# Mutating a nanobody against a DivIVA domain-containing protein

The site on this DivIVA domain-containing protein from Actinomycetes poses a mixed chemical problem. Its helices and loops place nonpolar side chains beside charged ones, so a binder must bury the former without leaving the latter unpaired. All structures and outcomes here are computed predictions, not laboratory measurements.

Target: MAAEHSAARFPVPRIPRSPEGAQGYDVAEVDAFLARVREALEGPGPSPLEGRAPLLSTHVRATVFSGARGGYRPEAVDEVLDTAEDALAAAEREQVLCLRGPEAWQQHVEALTVLLRGRIERPRAQRFRHPRRSRAQGYSAAHVDVLCERLGARLTDSGPLDPAELRGAVFPPAHGERSYEEQQVDAFLDRAVQLLLALR

Starting nanobody: QVQLQESGGGLVQAGGSLRLSCAASGNPFSLVQMGWYRQAPGKEREFVAAINELLIAFYADSVKGRFTISRDNAKNTVYLQMNSLKPEDTAVYYCASTDYDYWGQGTQVTVSS

Predicted starting complex, target first:
């Protein structure tokens, strides 16, 4: 009946530290963020009392931590954050289904699909802005276009595309009209991960 | 990268209603969660209501049942319908994108007794 117990579905991970002298993520900041994740999973609390709305899965990808000598190993934190994103996305689906019903969930998924298709269906080299003149370098448009085409195929034919492939996407640098502005592509990919999680 | 503009504030008698609007412009991929905060003179800014892209709404206890937040994603606009207003609702109301710490300039709401 209760679909989620945060302790069982998001156990407190033991996160290794970076070696002494090496940079890692600030321990206090990571611990505070993970506490917010657990709070969001344990109880949706319809009334966030202290001036912040409950954490959503989209916040995980936007989170930035300060560096600290001897802090948590970044790669290990990133893995925990992927797990947190998965758990939050599942909890969000359950909450929408419970509070608003399956039609509302379907409308949400369709809205994300339409949003992403608006970029995907543009011609090659025209899906995103090119870098401004003072910052000519961006992501290779050709490589971004291939990933967008794979995403389009996934949305049409349920072809294989895993959220991990988007999370790990790396693009060669390029310039001018052969490139896309990095920030716009990154924001698009964040939303694409959300859609793929929603389709599970 | 997101700009927020509030409107709809003003003077209203106790028991009355107002509807605040917040128009958002900028990258649509960044407009995940929107909300309203308020700050009365001499007090700290406090949470009023939020609505996420899933259209799930959250309210402070002090406004629950009287205020309704809603969102029109096609217009990139968030609304706060405020009913049964009380003098203690008097404040500057701020629209915010709490995900990315973007804030509007605020709109004054004054509820006379």
């Amino acid at each position: 009946m209760a679909a989620e117990h945060s302790a069982a579905r998001f156990p407190v991970p033991r996160i290794p530290r970076s070696p002494e002298g090496a940079q890692g993520y600030d321990v206090a900041e990571v611990d505070a963020f993970l506490a917010r994740v657990r709070e969001a999973l344990e109880g949706p609390g319809p009334s966030p009392l202290e001036g912040r709305a409950p954490l959503l899965s989209t916040h995980v990808r936007a989170t930035v931590f300060s560096g600290a000598r001897g802090g948590y190993r970044p790669e290990a934190v990133d893995e925990v954050l992927d797990t947190a994103e998965d758990a939050l996305a599942a909890a969000e689906r359950e909450q929408v289904l419970c509070l608003r019903g399956p039609e509302a969930w379907q409308q949400h998924v369709e809205a994300l699909t339409v949003l992403l298709r608006g970029r995907i269906e543009r011609p090659r080299a025209q899906r995103f802005r090119h870098p401004r003149r003072s910052r000519a370098q961006g992501y290779s448009a050709a490589h971004v276009d291939v990933l967008c085409e794979r995403l389009g195929a996934r949305l049409t034919d349920s072809g294989p595309l895993d959220p991990a492939e988007l999370r790990g996407a790396v693009f060669p640098p390029a310039h001018g009209e052969r490139s896309y502005e990095e920030q716009q592509v990154d924001a698009f990919l964040d939303r694409a991960v959300q859609l793929l999680l929603a389709l599970r | 990268q997101v700009q927020l503009q509030e409107s709809g504030g003003g003077l209203v008698q106790a028991g009355g209603s107002l509807r605040l609007s917040c128009a958002a412009s900028g990258n649509p991929f960044s407009l995940v969660q929107m909300g309203w905060y308020r700050q009365a003179p001499g007090k700290e800014r406090e949470f009023v209501a939020a609505i996420n892209e899933l259209l799930i709404a959250f309210y402070a206890d002090s406004v629950k049942g009287r205020f309704t937040i809603s969102r029109d994603n096609a217009k990139n606009t968030v609304y706060l319908q405020m009913n049964s207003l009380k003098p203690e609702d008097t404040a500057v109301y701020y629209c915010a994108s709490t995900d990315y710490d973007y804030w509007g300039q605020g709109t004054q709401v004054t509820v006379s007794s």

Numbering is sequential along each chain, not by an antibody scheme. All mutations are in the binder, and each mutant is built from and compared with the template, the best design so far.

## 1. Positions 53, 58 and 99

As a result of E53→K, F58→Y and D99→Y, predicted affinity falls. The mutant has no reliable pose. In the template, the CDR2 residue E53 forms a salt bridge with target R191, while F58 and D99 rest against target P54 and H59, respectively. Placing lysine opposite arginine plausibly contributes, although no mutation is isolated.

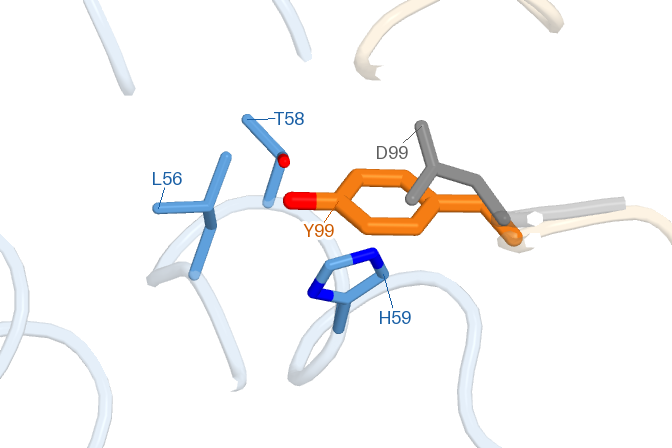
D99→Y overlaid on the template pose near target L56, T58 and H59, with the old side chain gray, the new one orange and target residues blue. Here and below, any dashes link polar atoms that lie close in one sampled model; only those that persist from model to model count as bonds in the text.

## 2. Positions 30 and 98

The mutant carrying S30→V and T98→I is predicted to bind far more strongly. Neither original residue holds a steady contact. In CDR3, I98 now lies against target A53, while V30 in CDR1 grazes target A187. Both exchange a hydroxyl-bearing side chain for a hydrocarbon, which probably suits these alanines. Binder D99 also gains a hydrogen bond to target T58. This mutant becomes the template.

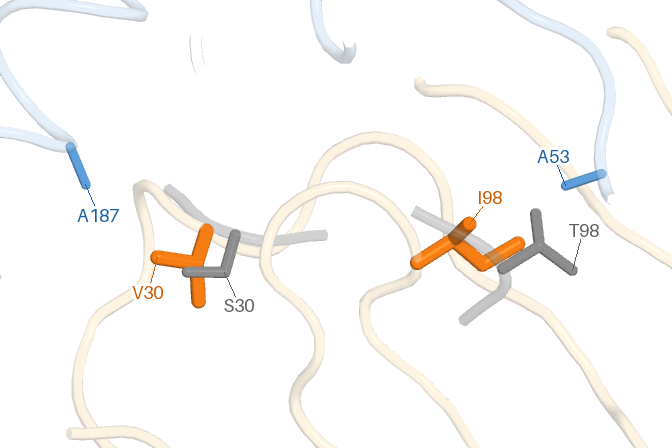
T98→I and S30→V with target A53 and A187.

## 3. Positions 54 and 99

L54→M with D99→W sharply reduces predicted binding. No dependable pose emerges. Template L54 nestles among target V96, W105 and H108, and D99 hydrogen-bonds to target T58. Flexible methionine may fit less snugly, and tryptophan may be too bulky for the aspartate's polar site.

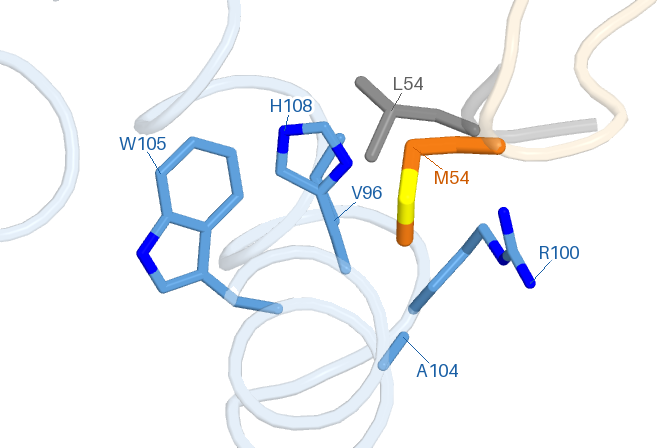
L54→M overlaid on the template pose near target V96, R100, W105 and H108.

## 4. Positions 27 and 29

The calculations indicate that N27→P with F29→L strongly disfavors complex formation. The mutant's placement is uncertain. In CDR1, N27 meets target Q184, and F29 occupies a pocket including target L115, L116, F188, R119 and R191. Leucine may underfill it, while proline may distort the loop.

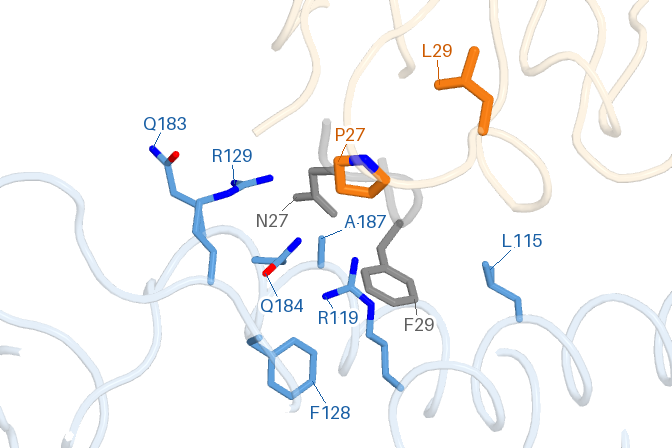
F29→L and N27→P overlaid on the template pose near target L115, R119, Q184 and A187.

## 5. Positions 27 and 52

For the mutant with N27→L and N52→T, the modelled interface binds much worse. Again, no pose is trustworthy. The original asparagines make only modest contacts, N27 with target Q184 and N52 with target L56. These hardly explain the loss, which might instead involve loop shape.

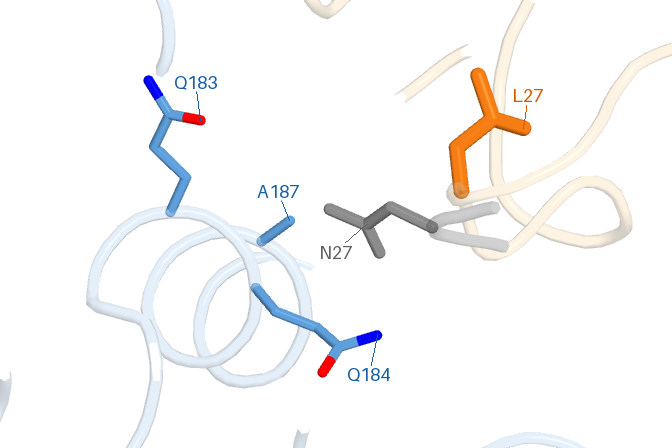
N27→L overlaid on the template pose near target Q183, Q184 and A187.

## 6. Positions 32 and 58

Against the template, the mutant with V32→T and F58→Y is predicted to bind more tightly. T32 retains valine's contacts with target T58 and R191, and Y58 keeps an aromatic ring against target P46, P48 and P54. The added hydroxyls may suit partly exposed positions, but no new hydrogen bond accounts for the gain. Both mutations are carried forward.

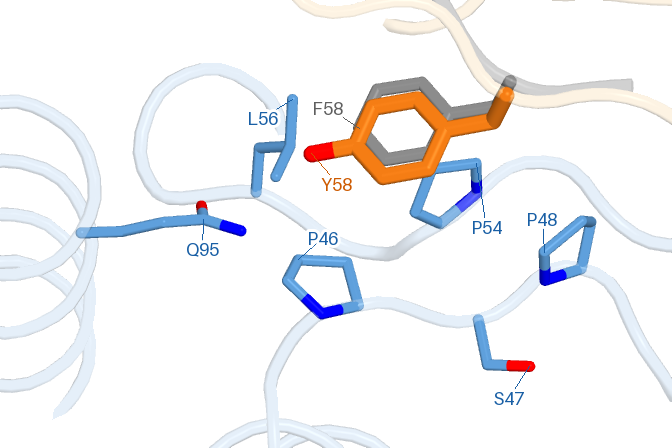
F58→Y with target P46, S47, P48 and P54.

## 7. Positions 29, 58 and 100

With F29→W, Y58→V and Y100→R, much predicted affinity is lost. The model finds no convincing pose. Tryptophan may overfill the F29 pocket, and valine removes the ring facing the target prolines. Arginine replaces a CDR3 tyrosine that touches target A62 and hydrogen-bonds to target D190. Any of these could be responsible.

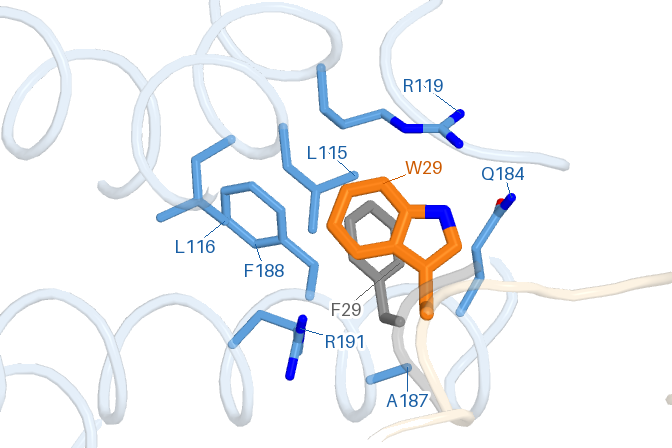
F29→W with target L115, R119, F188 and R191.

## 8. Positions 29, 59 and 102

The mutant bearing F29→Y, Y59→R and Y102→L is predicted to be about as strong as the template. Y29 keeps most pocket contacts and adds a hydrogen bond to the backbone of target L115. Position 59 still only brushes target P48, and position 102 loses a marginal contact with target Q183. The pocket apparently can accommodate tyrosine. The template is retained.

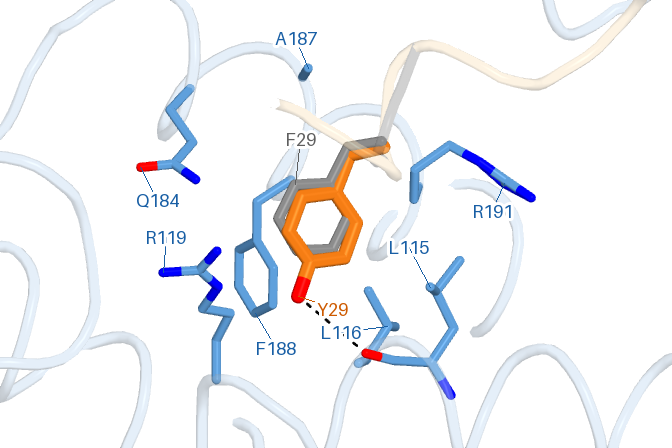
F29→Y with target L115, L116, R119 and F188.

## 9. Positions 32, 53 and 98

Together, T32→I, E53→D and I98→L greatly weaken predicted binding. I32 and L98 keep their predecessors' partners. D53 hydrogen-bonds to target Q194 but lacks the salt bridge to target R191. Losing that charge pair, or placing a larger hydrocarbon at 32 beside the same arginine, may be costly.

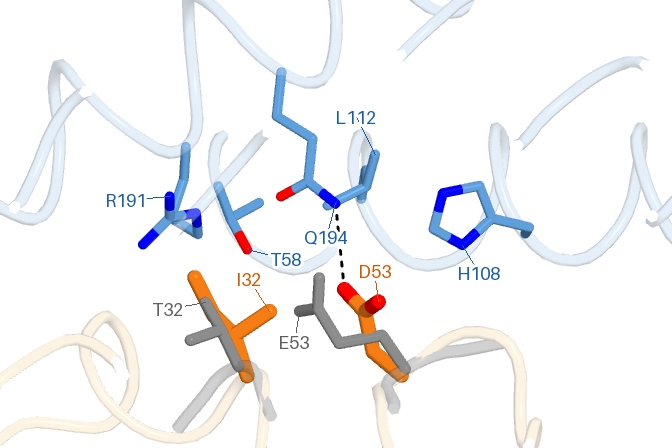
E53→D and T32→I with target T58, R191 and Q194.

## 10. Positions 29, 99 and 100

The calculations indicate that F29→Y, D99→N and Y100→F disfavor the complex. This time Y29 reaches only target A187 and R191, leaving the pocket's leucines. N99 hydrogen-bonds to target H59 instead of T58, and F100 lacks the hydroxyl that bonded to target D190. Since tyrosine fits in mutant 8, the CDR3 changes may be what shifts the pose.

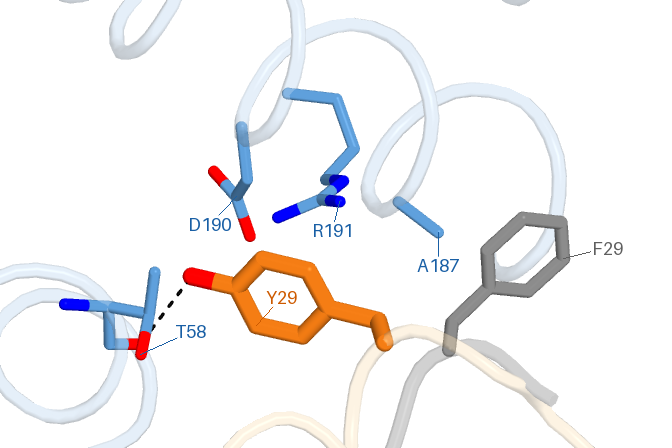
F29→Y, with the template overlaid on the new pose, near target A187, D190 and R191.

## 11. Positions 29 and 58

For the mutant with F29→Q and Y58→H, predicted binding is far poorer. Its pose cannot be assigned reliably. Glutamine puts a polar amide where a phenyl ring met target leucines and F188, and histidine offers the target prolines a smaller, more polar ring. Both probably sacrifice nonpolar packing.

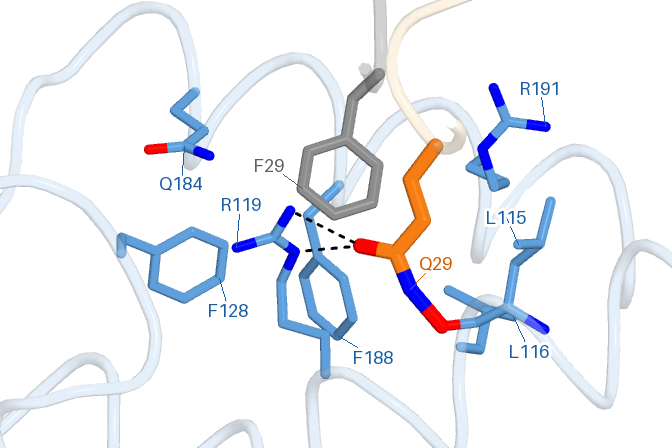
F29→Q with target L115, L116, F128 and F188.

## 12. Positions 28, 53 and 57

Relative to the template, the mutant with P28→I, E53→D and A57→P has higher predicted affinity. I28 settles against target L115, which proline only skimmed. D53 keeps the salt bridge to target R191 and adds a hydrogen bond to target Q194. P57 lightly touches target R100 and may stiffen CDR2. The contrast with mutant 9 suggests that aspartate's value depends on the accompanying residues. This mutant becomes the template.

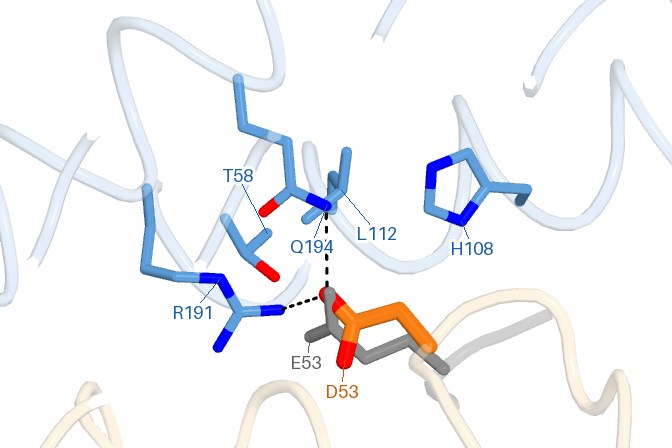
E53→D with target H108, L112, R191 and Q194.

## 13. Positions 50 and 56

As a result of A50→Y and I56→T, predicted affinity is essentially unchanged. Y50 reaches target P48, and T56 trades isoleucine's contact with target Q95 for a hydrogen bond to target R100. Elsewhere, binder Q1 and Q33 lose hydrogen bonds to target E181 and the target P54 backbone, respectively. Gains and losses may cancel, and the template stands.

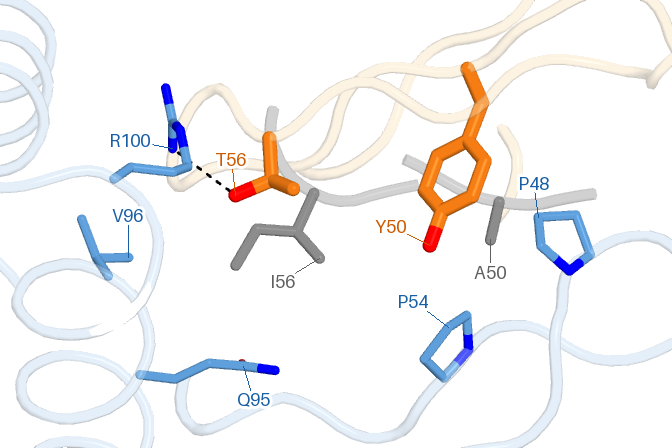
I56→T and A50→Y with target P48, Q95 and R100.

## 14. Positions 30 and 32

The mutant carrying V30→R and T32→V is predicted to be a much weaker binder. R30 lies against target A187, and V32 keeps threonine's partners, but the same Q1 and Q33 bonds disappear. Their loss is tolerated in mutant 13, so likelier causes are a positive charge near target R191 and the missing hydroxyl at 32.

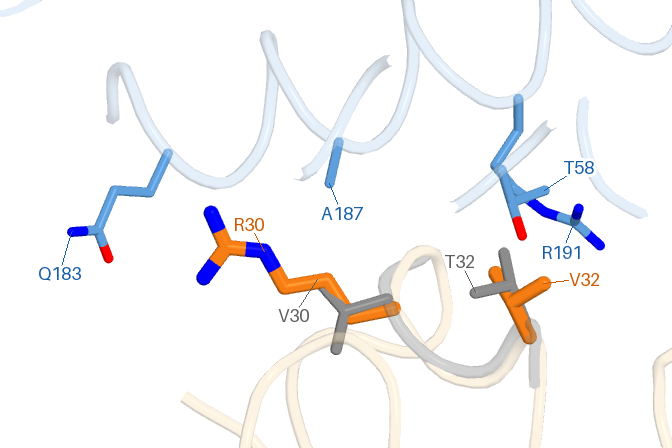
T32→V and V30→R with target T58, A187 and R191.

## 15. Positions 27, 32 and 55

N27→S, T32→E and L55→M together cut predicted binding severely. No credible pose results. Serine may not reach target Q184, and glutamate may be too long for the space between target T58 and R191. Template L55 bonds to target R100 through its backbone, which methionine could also do.

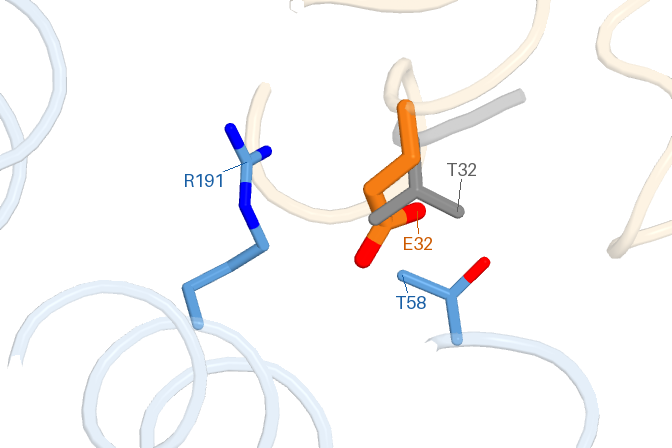
T32→E with target T58 and R191.

## 16. Positions 99 and 100

The calculations indicate that D99→R with Y100→F strongly disfavors binding. The new residues still touch target H59 and A62, respectively, but the hydrogen bonds to target T58 and D190 are gone. Mutant 10 loses the same bonds, which suggests that CDR3 needs these polar groups.

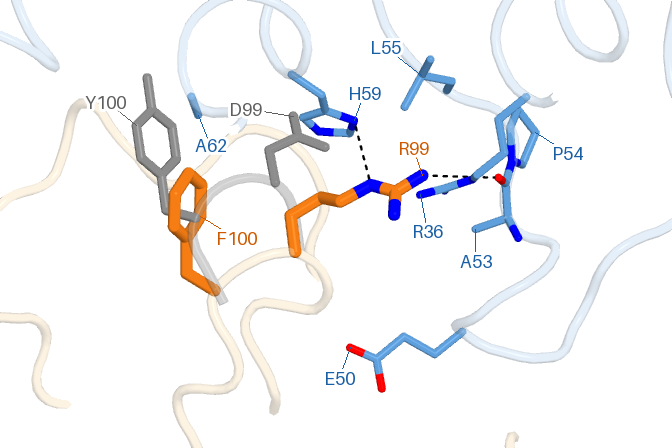
D99→R and Y100→F with target P54, H59 and A62.

## Final design and site requirements

The best design is mutant 12, which combines P28→I, S30→V, V32→T, E53→D, A57→P, F58→Y and T98→I. It has a confidently modelled interface and is predicted to bind far better than the starting nanobody.

Final sequence: QVQLQESGGGLVQAGGSLRLSCAASGNIFVLTQMGWYRQAPGKEREFVAAINDLLIPYYADSVKGRFTISRDNAKNTVYLQMNSLKPEDTAVYYCASIDYDYWGQGTQVTVSS

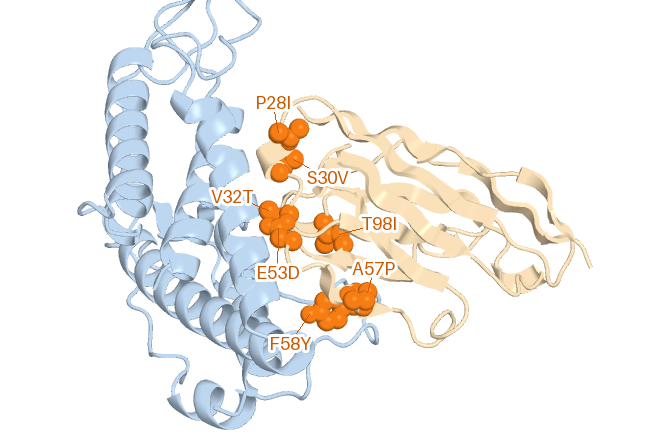
The final complex, with the target pale blue, the binder pale orange and side chains that differ from the start as orange spheres.

Because the mutations come in groups, individual preferences are inferences. The predictions favor phenylalanine at binder position 29, in the pocket around target L115 and F188, with tyrosine tolerated in one setting. They also favor an aromatic ring at 58 against the target prolines, leucine at 54 beside target V96 and W105, and aliphatic side chains at 28, 30 and 98.

Among polar positions, the predictions favor an acid at 53 paired with target R191, a small threonine at 32, and D99 and Y100 bonded to target T58 and D190. Every mutant that replaces N27 fares poorly. The changes to avoid are positive charge at 30, 53 or 99, larger side chains at 32, tryptophan or nonaromatic residues at 29, and removal of the CDR3 hydrogen bonds.